An arginine on a helix of the target, acetone carboxylase from Actinomycetes, is the most distinctive residue of this site: both chains of the starting antibody Fv reach it. Nearby lie two strand tryptophans and loops bearing more positive charge.

The target sequence, possibly a single domain of the protein, is: MPACQTRPVSDRESPAICAAKGCRAAAIWAVVWNNPKLHAPDREKVWVACDEHKQPLADHLAVRSFLKRVEPLRAAD

The starting binder is: VH: QVQLVQSGAEVKKPGSSVKVSCKASGGTSEDVITHWVRQAPGQGLEWIGRIIPENGQINYNQKFKGRATITADKSTSTAYMELSSLRSEDTAVYYCAREDFDLGSPFDYWGQGTLVTVSS VL: QIQLTQSPSSLSASVGDRVTITCSASSSIKSNYWYQQKPGKAPKAWIYYAKYLDSGVPSRFSGSGSGTDYTLTISSLQPEDFATYYCQQLSSSADTFGGGTKVEIK

The two are predicted to dock like this:
């Protein structure tokens, strides 16, 4: 994606911020997705989201059959 | 950021075909869907169809099935919409729009529009 | 395919007025999206997932709704808000727009 593109969260070494445009809230969810007709089944893309925005992102991806799962964002272990 | 540039205006006769192009530049282009939407003078937006350029998966509005053909060329980042058997009621501005999965609104980027005029 | 009916098709209002426009779907949808269009221009993304403002959209705009019934409200109309507003739904088979609501200066 997006210029988001996939900015790996770990590469930034900063608190994860919700991916929704204009949102400055901390991300606490991982919205995991893939385009199954383009990518290998084990490739996973992640948009990080706050509690407010996880469902909008998930529902958008689900309409296109790209959503895999929504799970709590884990701190770097 | 992402920019969608469409081919220029066209004047066509009834019964002919038109092919409009939409070239994307800038931004990251993975997993995108390109849509075509038209708007007749003084009228609302009418969705024509969409294509996932990476795999060619297409959906059409039933109204246009059989007359519209949407294609894409991944190597040039260009989508195309061809409408055949043109009639005067096909006079409209034709837009391409891009759907990314990074942010809120699904049709966040629009081309400038291509006016197609069908007249004898 | 899901039909979206916007109401009213047009309205005339003064600067400062509260304006509400509606979008009704022929069957339940997950959410709706709103676009603003000014003459001669492509539409702009405006409200997503029924209630969230797109980047740069003034806070006087709000959206609400679920199921089949959705609204866009402008709490205090400003000169730059005179435009046509379109609702949209997404589905697996087709994406559709409502017929639009033209908001004009009185």
């Amino acid at each position: 994606m997006p210029a988001c593109q996939t900015r790996p969260v770990s590469d930034r070494e900063s608190p994860a911020i919700c991916a929704a445009k204009g949102c400055r809230a901390a991300a606490i969810w991982a919205v995991v997705w893939n385009n199954p007709k383009l990518h290998a089944p084990d490739r996973e893309k992640v948009w990080v989201a706050c509690d407010e925005h996880k469902q909008p992102l998930a529902d958008h991806l689900a309409v296109r059959s790209f959503l895999k799962r929504v799970e709590p964002l884990r701190a770097a272990d | 950021q992402v920019q969608l540039v469409q081919s220029g205006a066209e004047v066509k006769k009834p019964g002919s075909s038109v092919k409009v192009s939409c070239k994307a530049s800038g931004g990251t282009s993975e997993d995108v869907i390109t849509h075509w939407v038209r708007q007749a003078p003084g009228q609302g937006l009418e969705w024509i169809g969409r294509i996932i350029p990476e795999n060619g998966q297409i959906n059409y509005n039933q109204k246009f099935k059989g007359r519209a053909t949407i294609t894409a060329d991944k190597s040039t980042s260009t989508a195309y919409m061809e409408l055949s058997s043109l009639r005067s009621e096909d006079t409209a501005v034709y837009y391409c729009a891009r759907e990314d999965f990074d942010l809120g609104s699904p049709f966040d980027y629009w081309g400038q529009g291509t006016l197609v005029t069908v007249s004898s | 395919q899901i039909q979206l009916t916007q109401s009213p098709s047009s309205l005339s209002a003064s600067v400062g007025d509260r304006v509400t426009i509606t979008c009704s779907a022929s069957s339940s949808i997950k959410s709706n999206y709103w676009y603003q269009q000014k003459p001669g221009k492509a539409p702009k993304a405006w409200i997503y997932y029924a209630k969230y403002l797109d980047s740069g959209v003034p806070s006087r705009f709000s959206g609400s709704g679920s199921g089949t019934d959705y609204t866009l409200t402008i709490s205090s109309l400003q000169p730059e808000d005179f435009a046509t507003y379109y609702c949209q739904q997404l589905s697996s088979s087709a994406d559709t727009f409502g017929g639009g609501t033209k908001v004009e200066i009185k």

Every structure and outcome here is computed rather than measured, with binding judged from the interfaces of predicted complexes. Numbering runs sequentially along each chain, without an antibody scheme. Binder residues are marked VH or VL, and unmarked residues belong to the target.

The first candidate changes VH aspartate 102 to glycine in CDR-H3, where the aspartate rests against the target's Trp47. This is predicted to be a far poorer binder than the start. No reliable bound arrangement emerges. Losing the side chain may both remove support and loosen the loop.

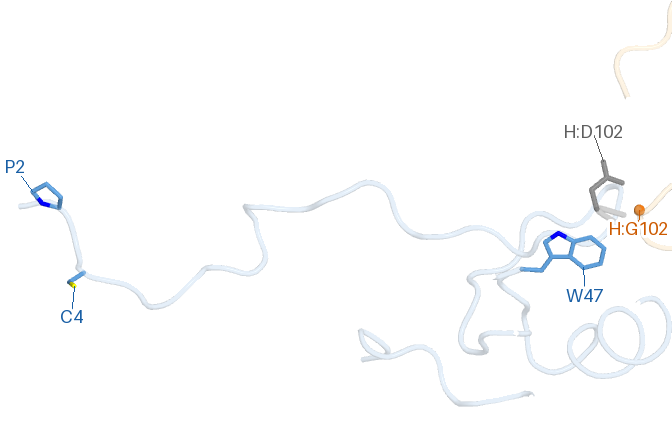
VH aspartate 102 to glycine, with the old side chain gray, the new residue orange, and target Pro2, Cys4 and Trp47 blue. Only one of the repeated predictions is pictured each time, with dashes for its possible hydrogen bonds; a bond that most other predictions lack is treated as absent in the text.

The next candidate changes the same neighbour of Trp47, VH aspartate 102, to phenylalanine. With this mutation, the predicted interaction is severely undermined, and again the complex cannot be placed with confidence. Since both removing and enlarging the side chain hurt, the position probably suits aspartate's modest size or its charge. The aspartate stays.

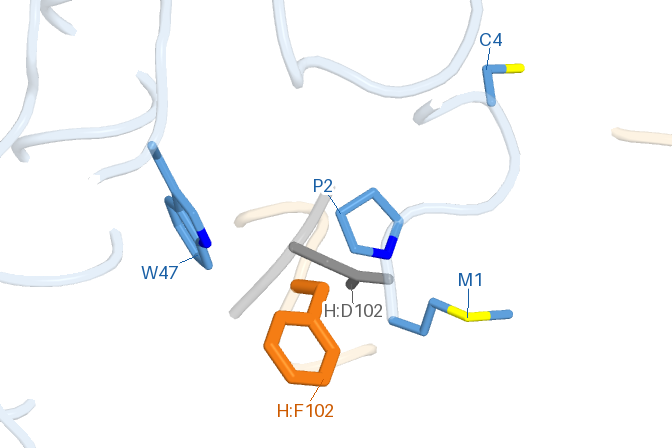
VH aspartate 102 to phenylalanine, with target Met1, Pro2, Cys4 and Trp47.

In CDR-L2, a candidate changes VL tyrosine 52 to phenylalanine. The tyrosine hydrogen-bonds to the side chain and backbone of target Glu52 and lies against His53 and Pro56 on the helix. The binder carrying this mutation is predicted to far outperform the start, and becomes the best design so far. The ring now touches all three helix residues. Elsewhere, VH Phe101 gains packing with Trp47, VH Asp102 a salt bridge to Lys45, and VL Tyr48 a hydrogen bond to the Lys21 backbone, while VH Leu103 leaves Ala20. The hydroxyl appears dispensable, though the local contacts do not explain so large a gain.

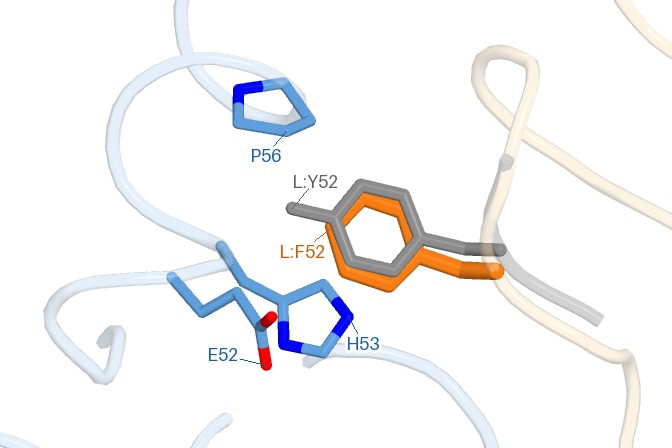
VL tyrosine 52 to phenylalanine, with target Glu52, His53 and Pro56.

Another candidate changes VH proline 106 to glycine, at a CDR-H3 position with no lasting target contact. Relative to the best design so far, predicted binding deteriorates sharply, and the bound geometry becomes uncertain. Proline restricts a backbone while glycine frees it, so the proline, which is kept, may hold the loop in shape.

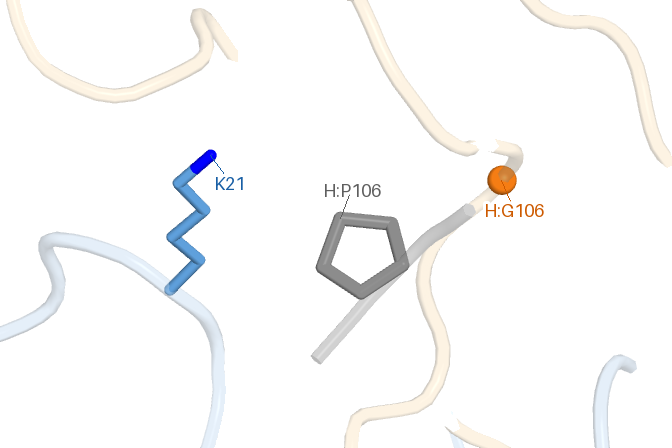
VH proline 106 to glycine, laid onto the earlier design's pose, with target Lys21.

Next is VL serine 31 to valine in CDR-L1, where the serine only grazes Asp59, His60 and Val63. The mutation is expected to leave the binder holding the target more tightly, and it is carried forward. Valine settles against all three residues, and VH Glu30 gains contact with Leu38. The branched, nonpolar side chain probably fills space along the helix that serine leaves open.

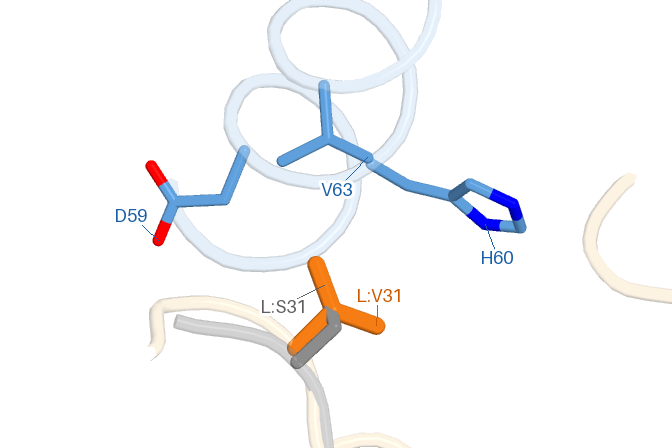
VL serine 31 to valine, with target Asp59, His60 and Val63.

One candidate combines VH isoleucine 52 to phenylalanine, VH glutamate 54 to glutamine, VH serine 105 to arginine and VL tyrosine 49 to glutamine. In CDR-H2, the isoleucine touches Phe66 and the glutamate Leu38. The CDR-H3 serine brushes a patch including Lys21 and Trp47, while the CDR-L2 tyrosine covers Pro56, Leu57 and His60 and hydrogen-bonds to that histidine. Against the best design so far, its modelled binding is judged worse, and it is set aside. The CDR-H2 contacts persist, and VH Arg105 finds no stable partner. VL Gln49 holds only Pro56, although VL Tyr33 picks up His60. Lost aromatic cover on the helix may contribute, but no mutation is isolated.

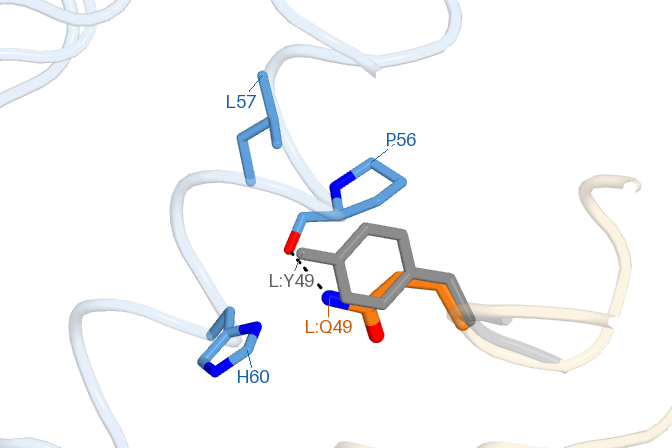
VL tyrosine 49 to glutamine, with target Pro56, Leu57 and His60.

The following candidate changes VH asparagine 55 to serine, VH glutamine 57 to aspartate, VH isoleucine 58 to threonine and VH phenylalanine 101 to leucine. In CDR-H2, the asparagine touches Lys37, the glutamine just reaches it, and the isoleucine has no regular partner. The CDR-H3 phenylalanine nests among Trp33, Trp47, His60, Leu61, Arg64 and Phe66. The predicted result is a binder on par with the best design so far, which stands. VH Ser55 still meets Lys37, and VH Asp57 forms a salt bridge to it. VH Leu101 keeps both tryptophans, Phe66 and a backbone hydrogen bond to Trp47, but loses the helix. Either leucine suffices or gains and losses cancel.

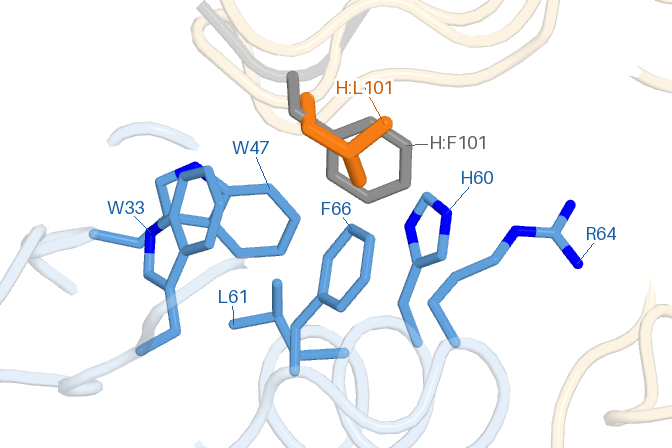
VH phenylalanine 101 to leucine, with target Trp33, Trp47, His60, Leu61, Arg64 and Phe66.

VH glutamine 57 to aspartate then appears alone, replacing that faint contact with Lys37. Under this mutation the computed interaction is essentially undisturbed, and the glutamine stays for now. The salt bridge forms again and VH Asn55 hydrogen-bonds to the Lys37 backbone, while VH Glu30 loses Leu38. A charge pair on a loop may do little more than repay the cost of shedding water.

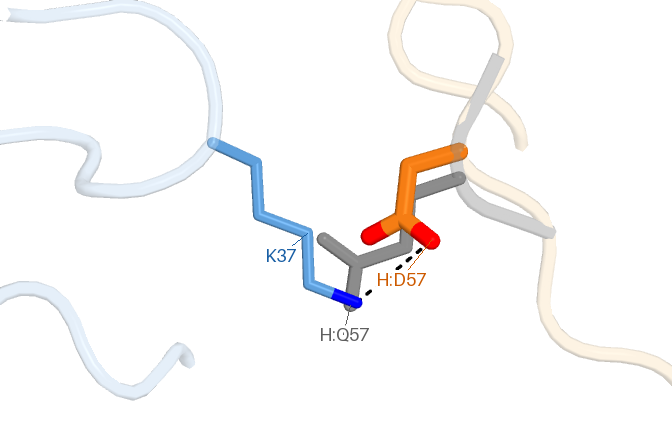
VH glutamine 57 to aspartate, with target Lys37.

In CDR-H1, a candidate changes VH histidine 35 to glutamine, where the histidine skims Arg64. This binder is predicted to match the best design so far, and is not adopted. Glutamine makes no persistent contact, and the backbone hydrogen bond from VL Ser91 to Arg64 disappears. Neither lost contact seems to bear much load.

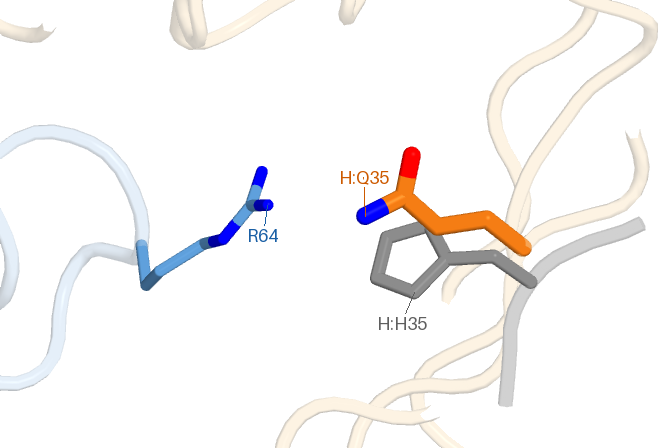
VH histidine 35 to glutamine, with target Arg64.

Another candidate joins VH glutamate 54 to valine, VL valine 31 to tyrosine, VL tyrosine 49 to glutamate and VL aspartate 54 to isoleucine. Beforehand, VH Glu54 touches Leu38, VL Val31 and VL Tyr49 flank His60 on the helix, and VL Asp54 in CDR-L2 pairs with Lys21. Relative to the best design so far, predicted binding deteriorates greatly, and none of the mutations is kept. There is no trustworthy pose from which to read contacts. Crowding at VL 31, a new negative charge near Asp59 and the loss of the Lys21 salt bridge are all plausible causes, but cannot be separated.

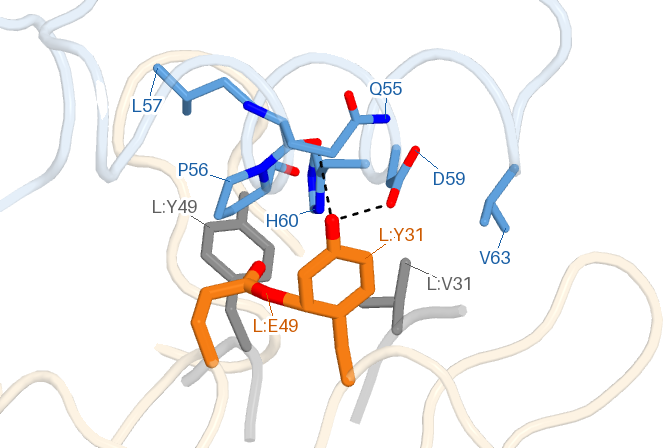
VL valine 31 to tyrosine and VL tyrosine 49 to glutamate, with target Gln55, Pro56, Leu57, Asp59, His60 and Val63.

Next, VH phenylalanine 101 to tyrosine alters the ring seated between the target's tryptophans and its helix. The mutation probably leaves the modelled binder holding on about as tightly, so phenylalanine remains. Tyrosine preserves the packing and adds hydrogen bonds to His60 and Arg64. These may merely replace the bonds its hydroxyl would make with water.

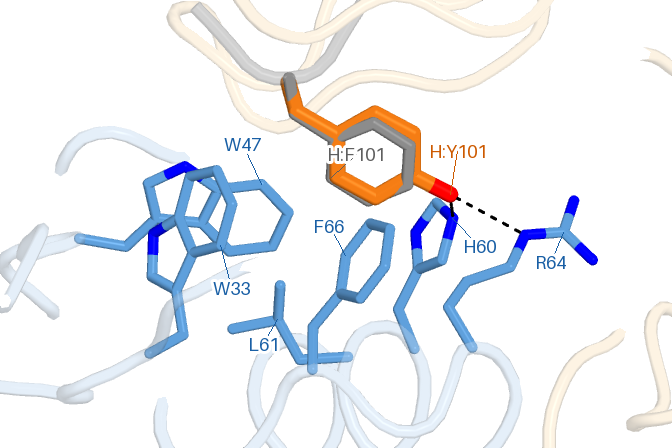
VH phenylalanine 101 to tyrosine, with target Trp33, Trp47, His60, Leu61, Arg64 and Phe66.

A further candidate carries VH isoleucine 33 to methionine, VH asparagine 55 to serine, VH glutamine 57 to aspartate and VL asparagine 32 to leucine. The CDR-H1 isoleucine leans on Arg64, the two CDR-H2 residues sit by Lys37, and the CDR-L1 asparagine has no consistent target contact. Compared with the best design so far, its predicted binding is judged better, and all four mutations go forward.

VH Met33 reaches Phe66 as well as Arg64, and VH Asp57 pairs with Lys37, which VH Ile52 now also touches. VH Ser55 makes only glancing contact, and VL Leu32 none that lasts. VH Arg50 no longer sits close to the like-charged Arg64, though VL Ser91 loses its bond to that arginine. Wider packing and less repulsion could explain the gain. The aspartate alone was neutral earlier, and no single mutation can take the credit.

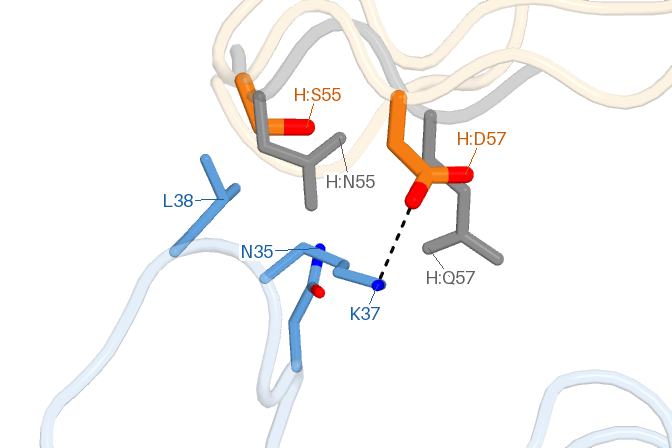
VH asparagine 55 to serine and VH glutamine 57 to aspartate, with target Asn35, Lys37 and Leu38.

The next candidate changes VH phenylalanine 101 to glutamate, VH glycine 104 to proline, VL isoleucine 29 to tyrosine and VL valine 31 to serine. The phenylalanine fills its largely aromatic pocket, and the nearby glycine grazes Trp47. In CDR-L1, the isoleucine has no settled contact and the valine lies on Asp59, His60 and Val63. The prediction is a poorer binder than the best design so far, which is retained. VH Glu101 keeps only Phe66 and adds a hydrogen bond to Asn35, while VL Ser31 keeps only Val63. VH Pro104 meets Ala19, Trp47 and Leu57, VL Tyr29 stays unengaged, and VH Glu99 loses its hydrogen bond to His60. Lost nonpolar packing likely outweighs anything proline adds.

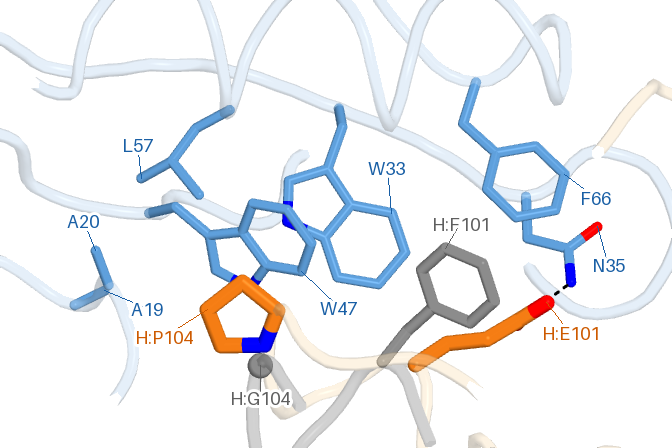
VH phenylalanine 101 to glutamate and VH glycine 104 to proline, with target Ala19, Trp33, Asn35, Trp47, Leu57 and Phe66.

Another combination is VH glutamate 30 to phenylalanine, VH histidine 35 to aspartate, VH serine 55 to valine and VL phenylalanine 52 to leucine. The CDR-H1 glutamate touches Leu38, hydrogen-bonds to His39 and pairs with Arg43. The histidine skims Arg64, the serine brushes Lys37 and Leu38, and the VL ring covers Glu52, His53 and Pro56. These mutations together undermine the predicted interaction and are dropped. VH Phe30 scarcely reaches Leu38, VH Asp35 has no steady partner, and VL Leu52 leaves the helix for Ala20. VH Val55 does pack against Lys37 and Leu38, but VH Arg50 is again near Arg64. The lost polar contacts and lost ring may both matter.

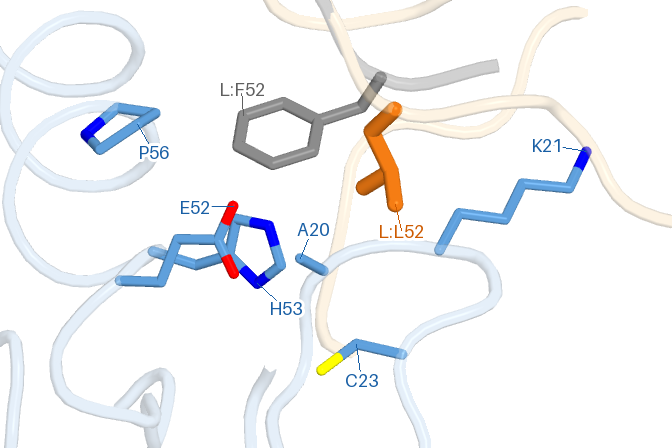
VL phenylalanine 52 to leucine, with target Ala20, Lys21, Cys23, Glu52, His53 and Pro56.

A candidate then changes VL phenylalanine 52 to tyrosine, restoring the hydroxyl on the ring over Glu52, His53 and Pro56. This binder is predicted to match the best design so far, so phenylalanine stays. Tyrosine keeps the packing and hydrogen-bonds to Glu52, which also gains a salt bridge from VL Lys51. The opposite mutation brought a large gain earlier, so the choice between these rings seems to depend on the surrounding design.

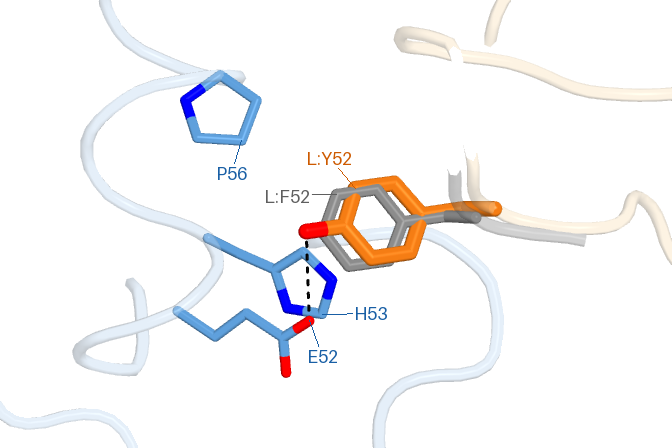
VL phenylalanine 52 to tyrosine, with target Glu52, His53 and Pro56.

In CDR-L1, a candidate changes VL tyrosine 33 to tryptophan, where the tyrosine lightly touches His60. Relative to the best design so far, predicted binding persists about unchanged, and tyrosine is kept. The larger ring lies more fully against His60, but extra contact with an already well covered residue apparently adds little.

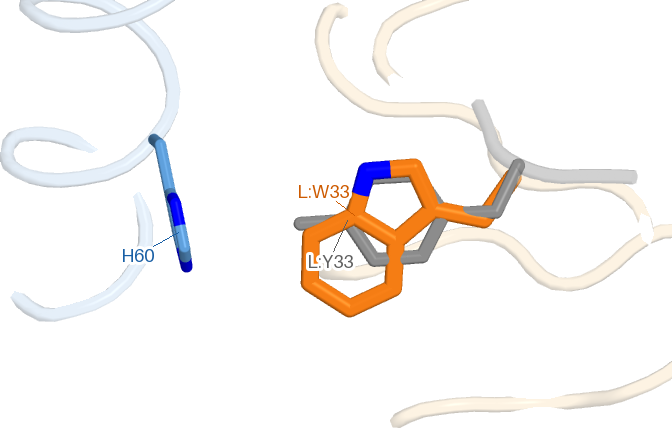
VL tyrosine 33 to tryptophan, with target His60.

The best design overall carries VH Met33, VH Ser55, VH Asp57, VL Val31, VL Leu32 and VL Phe52. It is predicted to bind far better than the start, with a confidently modelled interface.

Its sequence is: VH: QVQLVQSGAEVKKPGSSVKVSCKASGGTSEDVMTHWVRQAPGQGLEWIGRIIPESGDINYNQKFKGRATITADKSTSTAYMELSSLRSEDTAVYYCAREDFDLGSPFDYWGQGTLVTVSS VL: QIQLTQSPSSLSASVGDRVTITCSASSSIKVLYWYQQKPGKAPKAWIYYAKFLDSGVPSRFSGSGSGTDYTLTISSLQPEDFATYYCQQLSSSADTFGGGTKVEIK

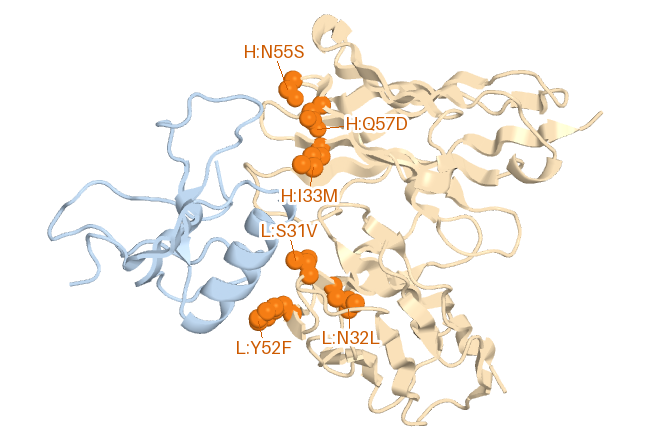
The whole final complex, with the target pale blue, the binder pale orange, and side chains that differ from the start as orange spheres.

The predictions favor a nonpolar centre with acidic residues around it. VH 101 sits between the target's tryptophans and helix, where phenylalanine and tyrosine serve equally and leucine is tolerated in one combination. Along the helix, the favored design places a compact valine at VL 31 and aromatic rings at VL 49 and VL 52, while VH Met33 spans Arg64 and Phe66. Carboxylates meet the target's positive charges: VH Glu99 and VL Asp95 at Arg64, VH Asp31 and VH Asp102 at Lys45, VH Glu30 at Arg43, VH Asp57 at Lys37, and VH Asp108 and VL Asp54 at Lys21.

The predictions most clearly disfavor glycine or phenylalanine in place of VH Asp102, and glycine in place of VH Pro106. Less directly, since the evidence comes from combinations, they argue against a charge at VH 101, removing the rings at VL 49 or VL 52, and replacing the acids at VH 30 or VL 54. An added hydrogen bond or salt bridge often changes little by itself, so the predictions favor keeping the helix snugly covered and the shape of CDR-H3 intact.